Designing a minibinder against a VapC family toxin

The target is a type II toxin-antitoxin system VapC family toxin from the PVC group: MIILDTDHLSILQYASPKSESLSRRLVESDEAVFATVISLEEQSRGWISVLGRYSSDLTKQVQCYQRICEMHLFYSAWNLLTFSDTAAGHFERLRREKVRIGSSDLKVASIALSQDALLLTANTRDFEKVRDLRSEDWLGD

The starting binder has 76 residues: MKLEELFEEFLKIAKDPQLKERAKEALEIVENAGGLPNKDEKAQVYNLLLFIKISPPVTPEEKKLAKEIVRELAKQ

Folding the sequences together gives this model.
Amino acid sequence: MIILDTDHLSILQYASPKSESLSRRLVESDEAVFATVISLEEQSRGWISVLGRYSSDLTKQVQCYQRICEMHLFYSAWNLLTFSDTAAGHFERLRREKVRIGSSDLKVASIALSQDALLLTANTRDFEKVRDLRSEDWLGD
Amino acid sequence: MKLEELFEEFLKIAKDPQLKERAKEALEIVENAGGLPNKDEKAQVYNLLLFIKISPPVTPEEKKLAKEIVRELAKQ
Repeated sequence: MIILDTDHLSILQYASPKSESLSRRLVESDEAVFATVISLEEQSRGWISVLGRYSSDLTKQVQCYQRICEMHLFYSAWNLLTFSDTAAGHFERLRREKVRIGSSDLKVASIALSQDALLLTANTRDFEKVRDLRSEDWLGD
Repeated sequence: MKLEELFEEFLKIAKDPQLKERAKEALEIVENAGGLPNKDEKAQVYNLLLFIKISPPVTPEEKKLAKEIVRELAKQ
């Protein structure tokens, strides 16, 4: 099983320059590929914050709601892993072990541990702090 | 062209209507490109093939053909 962190998922979402090579490598892999609800939460918070910032600018709000609709359609194509009771158990354990990474990243790590999955992320330095987590950066050269 | 032939083979074996529809979209892109898709067209085809991979259920035979199509795209 392969899990995409938000940075990898965004490359596919916006057809960024590395989208072709990433998609090819993912299709060639025998592993099933998943996203997590944490990416959806992060992007949703971002757009809700933009709407709040531009509360008096209807042109910006029009653009923002269009992006929210596009985000919904994109995520509807994916099987999303949730933050399960098993993942919550890993999260609590990692907090007790004083693993110092951001709360959202710790939730992603916990989901990946619960699935015994390979996490694809550009932030391998932070995720290396999580024992037994496999992570790789497929956006590198 | 071998690429178009591989997509036609996929369409013959695919059972799920959504997988068939996506394979038809990808084949149309390749046909409109004369079997030689440019970089942006290849990216669209790779994204459609990725959707086939992430959509359960996919048979082992469908998965094998998708890998062959990806390899054929990469030769160009």

The site on the target combines helical residues (L12, E20, S23, R24, L26, V27, E28, A77) with loop residues (S29, D30, E31, V33, W78, N79), mixing hydrophobic and polar side chains. All structures and outcomes here are computed predictions, untested by experiment.

Each candidate changes the parent, the best binder so far, and its changes are carried forward only if it does better. The first parent is the starting binder, which has no reliable placement on the target.

1. Problem: Assess whether L49P and K53R in helix 3, with K67M in helix 4, damage binding. The old residues have no dependable contacts to guide us. Solution: They do; predicted binding suffers. The candidate also lacks a reliable placement, so contacts cannot explain the result, though proline may disrupt helix 3.

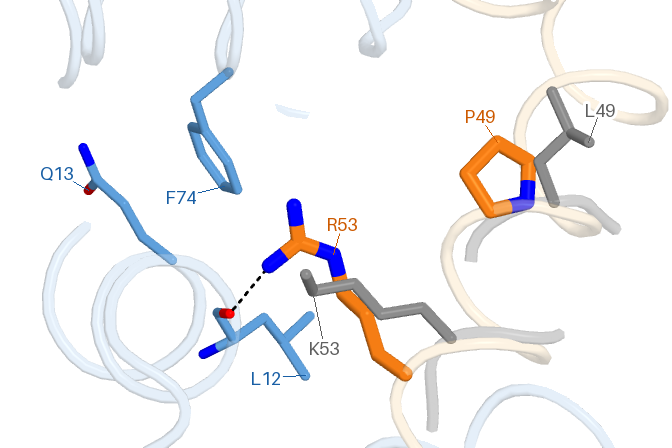
K53R and L49P near target L12, Q13 and F74, with the old binder laid onto the new pose, old side chains gray, new ones orange and target residues blue. Here and below, any dashes link polar atoms that lie close in one sampled model; the discussion ignores those that don't recur across predictions.

2. Problem: Rate L50N in helix 3, with K67R and V70L in helix 4, on the same unplaced parent: helps, hurts, or neutral? Solution: Hurts, by prediction. No convincing binding arrangement emerges, which leaves the cause open. Asparagine may take away useful hydrophobic surface.

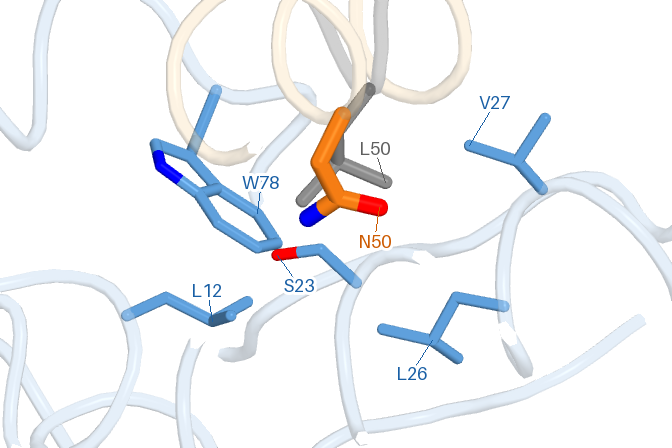
L50N beside target L12, S23, L26, V27 and W78.

3. Problem: Do A43I in helix 3 and V70S in helix 4 render the starting binder less effective? Solution: No, it is predicted to be more effective, and this candidate becomes the parent. S70 lies against target E28 and hydrogen-bonds to it, while I43 grazes target A15, S19 and E20. A hydroxyl suits a carboxylate as valine cannot, which may help settle the binder, but neither change is tested alone.

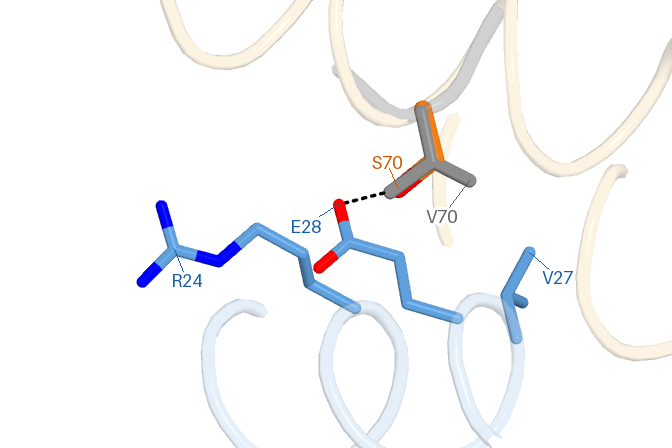
V70S with target R24, V27 and E28.

4. Problem: Binder N47 hydrogen-bonds to target S23, F51 rests on target A77, and binder K20 has no lasting contact. Could you judge whether K20R, N47H and F51M make a better or a worse binder? Solution: A far better binder in the prediction, and the new parent. H47 brushes target L12, M51 meets target W78, and binder R20 stays unengaged. Elsewhere I43, S70 and R71 gain packing on target E20, V27 and E28 respectively, while I54 leaves target A77. Flexible methionine may help both helices seat more closely, though the credit belongs to the set.

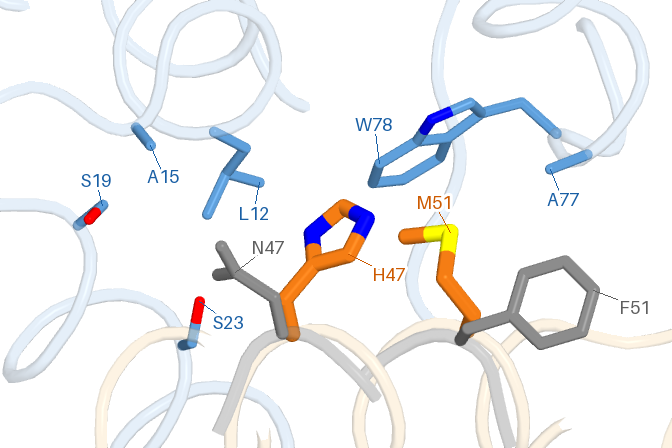
N47H and F51M among target L12, S23, A77 and W78.

5. Problem: L50 nestles among target L12, S23, L26 and V27, and A66 skims target V27. S70 touches target V27 and E28, hydrogen-bonding to the latter. True or false: L50F, A66I and S70V would favor binding. Solution: False; they are expected to disfavor it heavily. The binder can no longer be placed with confidence. Larger side chains at 50 and 66 may crowd the interface, and valine lacks serine's hydroxyl.

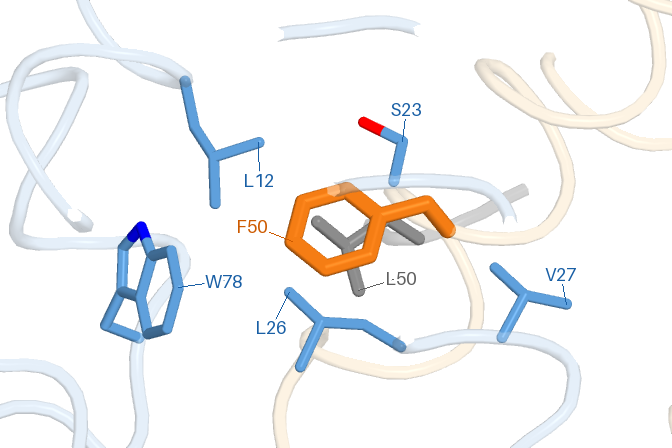
L50F amid target L12, S23, L26, V27 and W78.

6. Problem: I54 leans on target W78 and R71 on target E28, while K63 has no regular partner. What do I54V, K63A and R71K do to the strength of the complex? Solution: They strengthen the modelled complex and are carried forward. V54 fits against target V33 and W78 and forms a backbone-to-backbone hydrogen bond with target N79, which binder P56 now touches too. K71 keeps target E28 and A63 stays free, but K53 loses its packing and backbone hydrogen bond at target L26. The smaller valine plausibly lets the end of helix 3 approach the target loop.

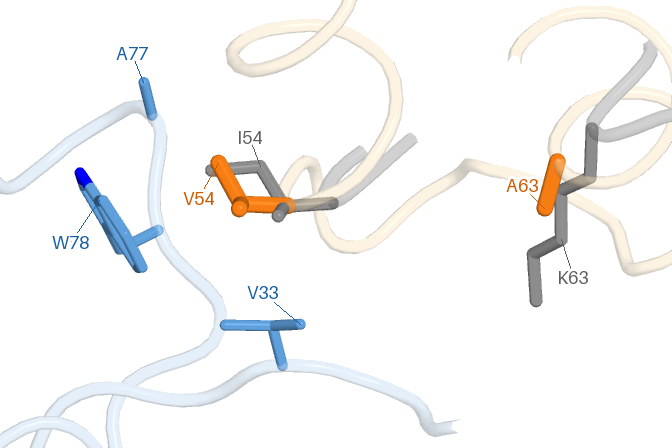
I54V and K63A, with target V33, A77 and W78.

7. Problem: Assess whether K24R in helix 2, V45I in helix 3 and the loop changes L36K and P57K damage binding. None of the old residues steadily touches the target. Solution: They don't; predicted binding improves, and this candidate becomes the parent. The new residues make no lasting contact either, although K53 regains its packing against target L26. The effect seems indirect, perhaps from altered internal packing or extra positive charge facing an acidic site.

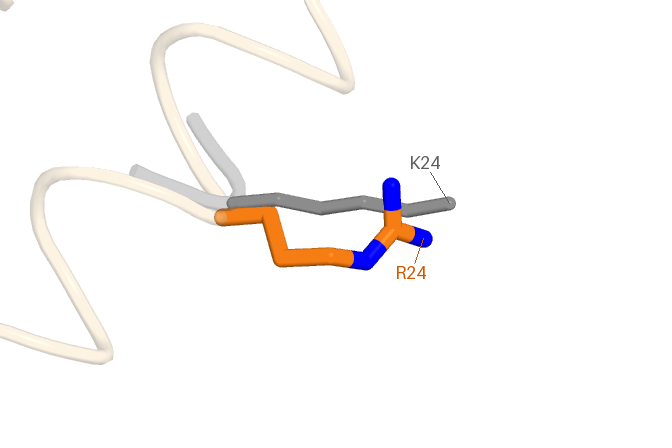
The binder's K24R change, with no target residue near enough to draw.

8. Problem: P56, in the loop after helix 3, sits against target W78 and N79. K67 lies along target E28 and forms a salt bridge with target D30. Rate P56W with K67R: helps, hurts, or neutral? Solution: Hurts, and by a large predicted margin. R67 preserves lysine's contacts, but W56 retains only target N79, and K53 slips off target L26. Losing the compact, rigid proline is the likelier cause, though arginine may contribute.

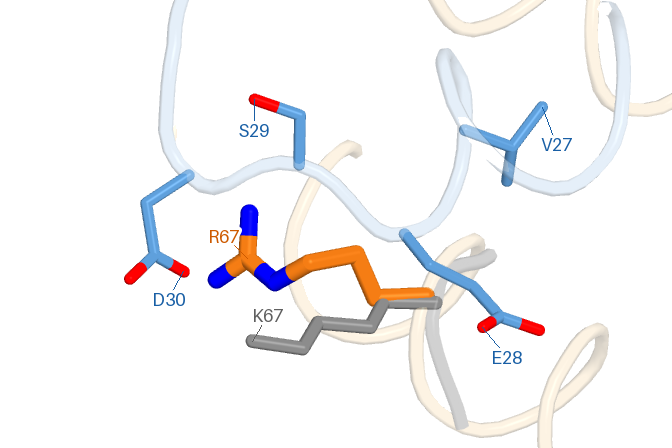
K67R near target V27, E28, S29 and D30.

9. Problem: Y46 in helix 3 lies across target E20 and R24. S70 and K71 both press on target E28, with serine adding a hydrogen bond. Do Y46F, S70A and K71T render the binder less effective? Solution: Yes, less effective as modelled. F46 keeps tyrosine's partners, but A70 trades target E28 for V27, T71 hardly reaches target E28, and K53 loses target L26. A looser hold on that glutamate probably explains the decline.

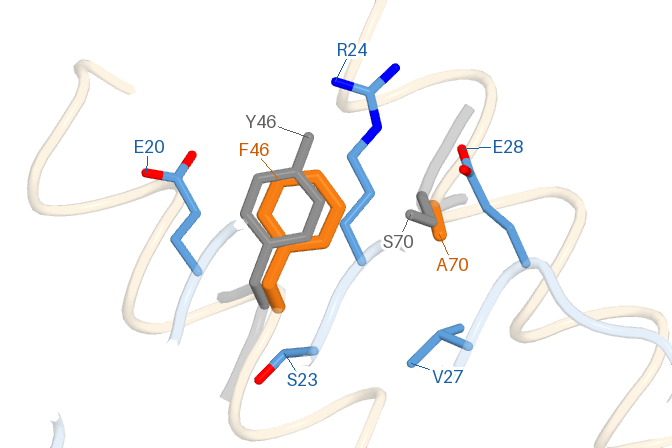
Y46F and S70A with target E20, R24, V27 and E28.

10. Problem: Would you expect Y46L, V54F, P56Q and S70H to make a better or a worse binder? Y46 covers target E20 and R24, V54 and P56 together engage target V33, W78 and N79, and S70 bonds to target E28. Solution: A far worse binder by prediction. No trustworthy placement remains. Rings at 54 and 70 may be too bulky, but so much of the interface changes that blame cannot be assigned.

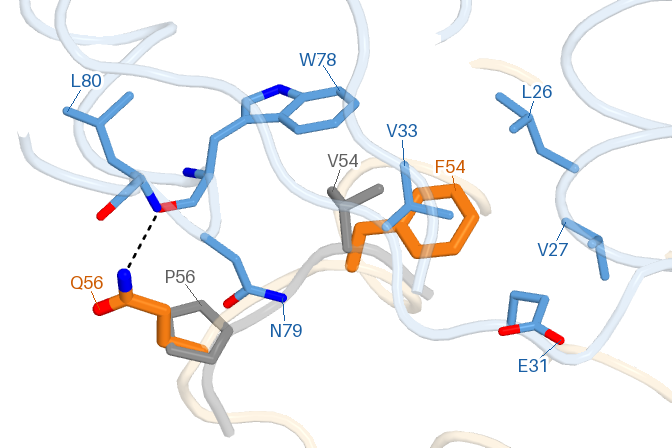
V54F and P56Q near target L26, V33, W78 and N79.

11. Problem: True or false: relative to the parent, Y46S, H47I and K67N would favor binding. Y46 contacts target E20 and R24, H47 just reaches target L12, and K67 engages target E28 and D30. Solution: False; computed binding falls sharply. S46 keeps only target E20, I47 meets target A15, and N67 touches target E28 without the salt bridge. L49 also leaves target V27. M51 gains packing on target W78, and K53 bonds to the backbone of target L26 and V27, but these gains apparently cannot replace the aromatic ring and the charge pair.

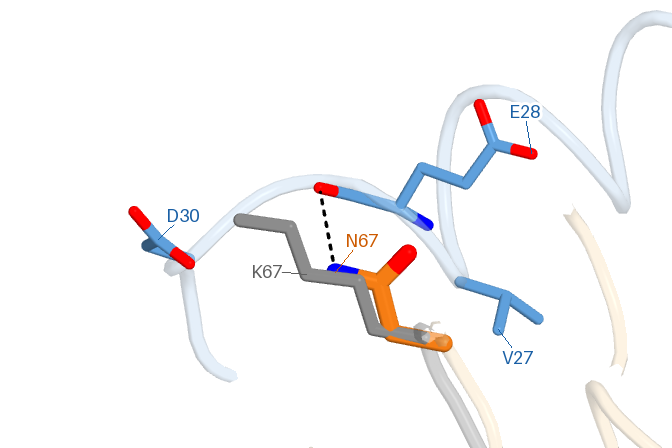
K67N beside target V27, E28 and D30.

12. Problem: What do V54F, K67L and S70H do to the strength of the complex? V54 adjoins target V33, W78 and N79, K67 pairs with target D30, and S70 bonds to target E28. Solution: They greatly weaken it in the prediction. The binder has no dependable position. Leucine cannot form a salt bridge, and the recurrence of V54F with S70H suggests crowding without telling us which is responsible.

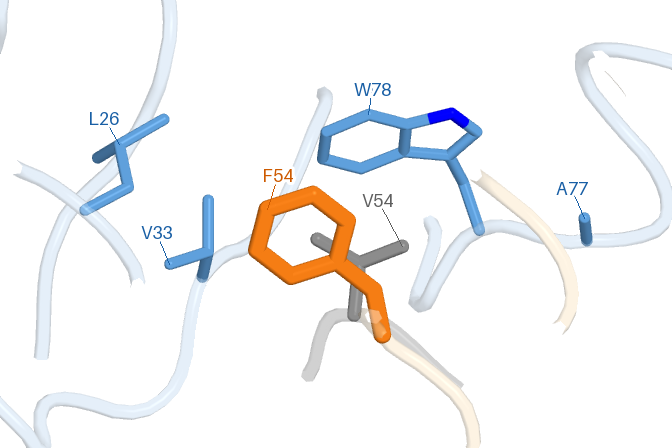
V54F among target L26, V33, A77 and W78.

13. Problem: I43 rests on target E20, and A66 lightly touches target V27. Assess whether I43V and A66V damage binding. Solution: They don't; predicted binding is about the same, and the parent stays. Each valine reproduces the contact of the residue it replaces, so these positions seem to tolerate modest differences in hydrophobic size.

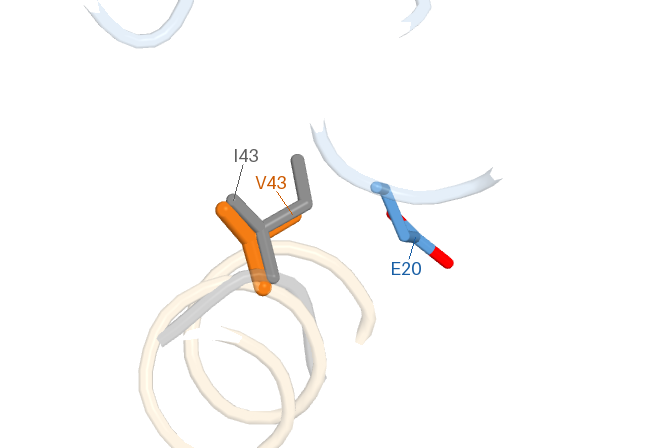
I43V next to target E20.

14. Problem: Rate V54I, A66S, K67E and A74V: helps, hurts, or neutral? V54 meets target V33, W78 and N79, and K67 meets target E28 and D30. A66 and A74 skim target V27 and R24 respectively. Solution: Hurts severely, as computed. I54 keeps valine's contacts, S66 disengages, and E67 brings a negative charge close to target D30. V74 now touches target E28 while S70 loses it, and Y46 shifts from target E20 to V27 and E28. Charge repulsion is the most natural suspect, with the rearrangement possibly adding to it.

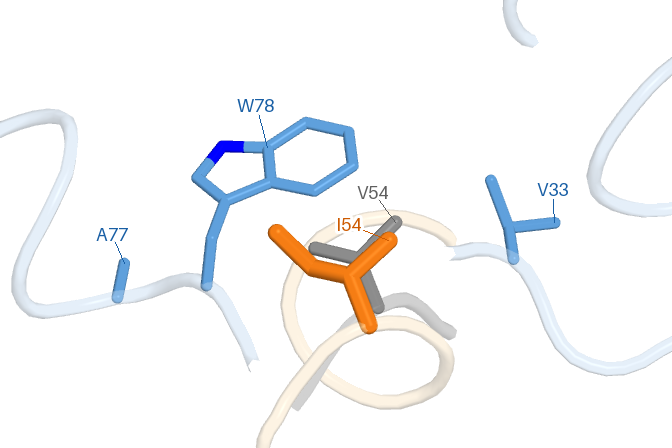
V54I with target V33, A77 and W78.

15. Problem: K53 stretches over target L26, V27 and V33 and hydrogen-bonds to the backbone of target S29 and E31. Y46 spans target E20 and R24. Do Y46L and K53Y render the binder less effective? Solution: Yes, it is expected to be less effective. L46 keeps its partners and adds target S23, and K67 gains packing on target D30. Y53 preserves lysine's packing and the bond to target E31, but loses the bond to target S29. Lysine's flexible chain and amino tip probably suit this loop better than a rigid ring.

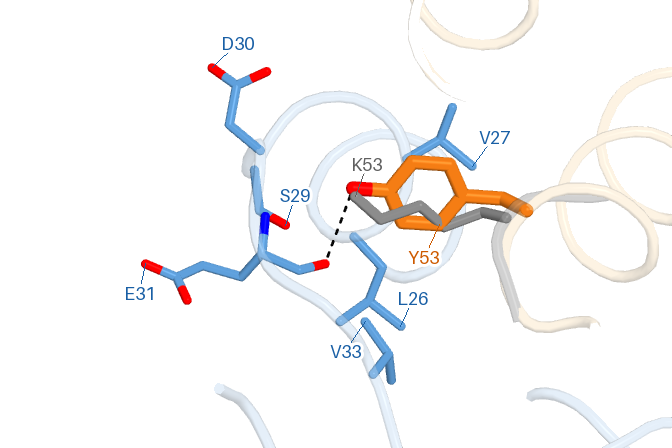
K53Y against target L26, V27, S29, E31 and V33.

16. Problem: Can you tell whether K53R and S55G make a better or a worse binder? K53 holds target L26, V27, V33 and the loop backbone, while S55 grazes target A77. Solution: A much worse binder in the model. R53 bonds to the backbone of target V27 instead and lies against target V27 and D30, while G55 brushes target N79. H47 gains a hydrogen bond to target S23, but K67, S70 and K71 all lose their packing on target E28. Positive charge alone seems insufficient at 53, though glycine may also loosen the binder's loop.

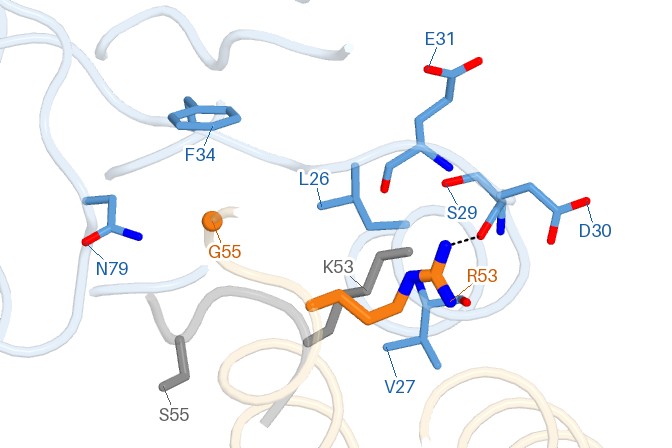
K53R and S55G near target V27, S29, D30, E31 and N79.

17. Problem: True or false: M51L, K53G, P56Q and S70H would favor binding. In this parent M51 only skims target A77 and W78, K53 grips the target loop around S29, P56 meets target W78 and N79, and S70 bonds to target E28. Solution: False; they strongly disfavor predicted binding. The candidate finds no reliable placement. Removing lysine's whole side chain is probably costly, although the other changes may share the blame.

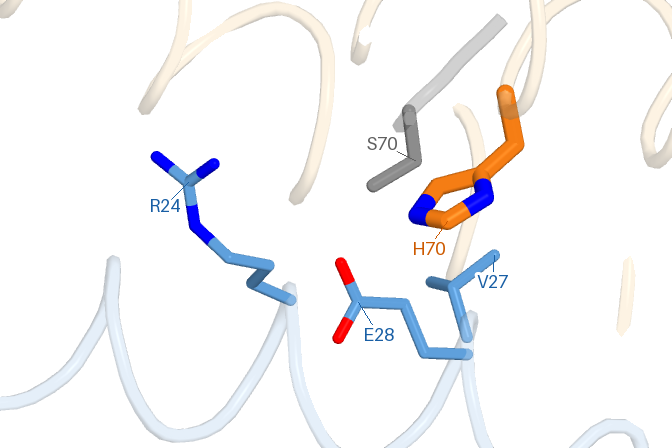
S70H beside target R24, V27 and E28.

18. Problem: L3 in helix 1 and E62 in helix 4 have no persistent target contact. What do L3V and E62D do to the strength of the complex? Solution: Nothing notable is predicted, so the parent is kept. The new residues also stay clear of the target, and these conservative changes presumably leave the fold intact.

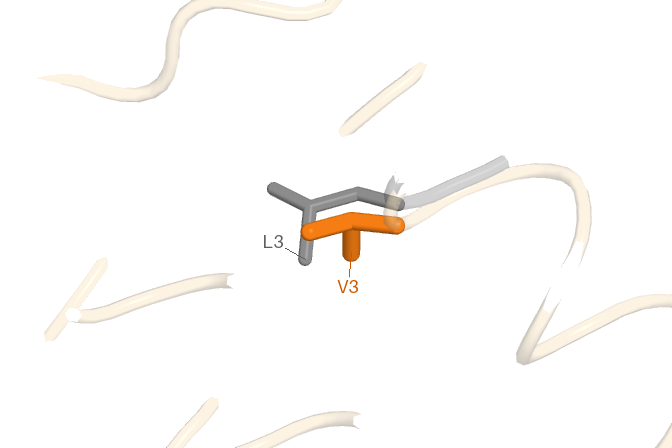
L3V, with no target residue close enough to show.

19. Problem: Assess whether H47Y, K67Y and S70Q damage binding. H47 brushes target L12, K67 bridges to target D30, and both K67 and S70 engage target E28. Solution: They do; modelled binding suffers greatly. Y47 grazes target L12 and S23, and Y67 touches target D30 without a charge pair. Q70 lies against target V27 and E28, bonding to the former's backbone and to target D30. Y46 moves from target E20 to V27 and E28, and K53 loses its packing on target L26 and V27. The new hydrogen bonds apparently cannot repay the lost salt bridge and displaced packing.

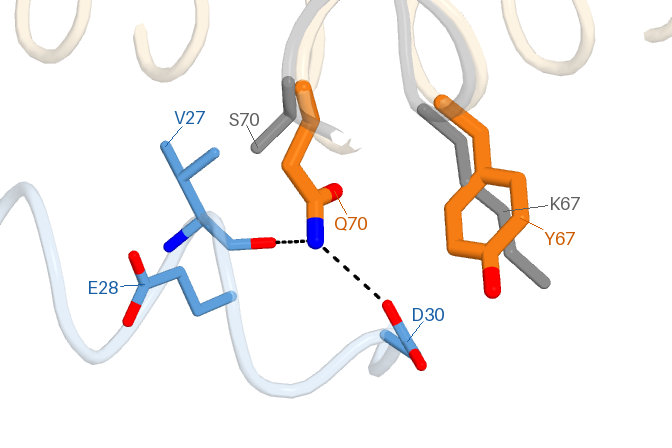
S70Q and K67Y near target V27, E28 and D30, with the old binder laid onto the new pose.

The best design overall is candidate 7, with a confidently modelled interface and far better predicted binding than the start. It carries K20R, K24R, L36K, A43I, V45I, N47H, F51M, I54V, P57K, K63A, V70S and R71K: MKLEELFEEFLKIAKDPQLRERAREALEIVENAGGKPNKDEKIQIYHLLLMIKVSPKVTPEEAKLAKEISKELAKQ

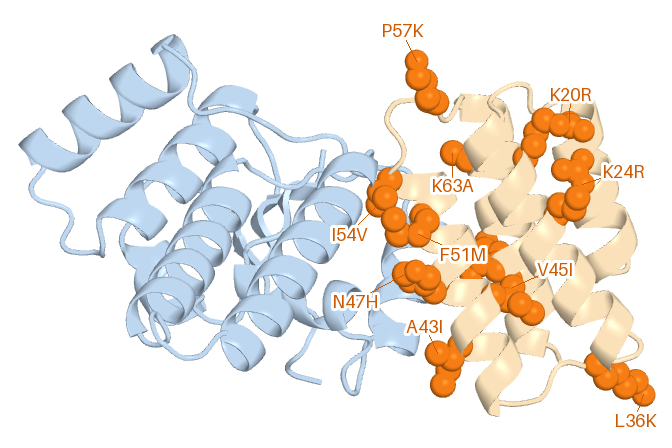
The whole final complex, with the target pale blue, the binder pale orange and side chains that differ from the start as orange spheres.

What, then, does this target want? Along helix 3, the predictions favor a largely hydrophobic face: isoleucine or valine at 43 against target E20, tyrosine at 46 across target E20 and R24, leucine at 49 on target V27, and leucine at 50 among target L12, S23 and L26. Lysine at 53 combines packing on target L26, V27 and V33 with hydrogen bonds to the backbone of target S29 and E31. Compact V54 and P56 meet target W78 and N79, with valine adding a backbone hydrogen bond.

Along helix 4, the predictions favor partners for the target's acids: lysine at 67 for the salt bridge to target D30, a small hydroxyl at 70 for target E28, and lysine at 71 alongside it. They disfavor candidates with an acidic or uncharged residue at 67, bulky rings at 50, 54, 56 or 70, a replacement for K53, or proline within helix 3. Because every candidate combines changes, these preferences at single positions remain inferences.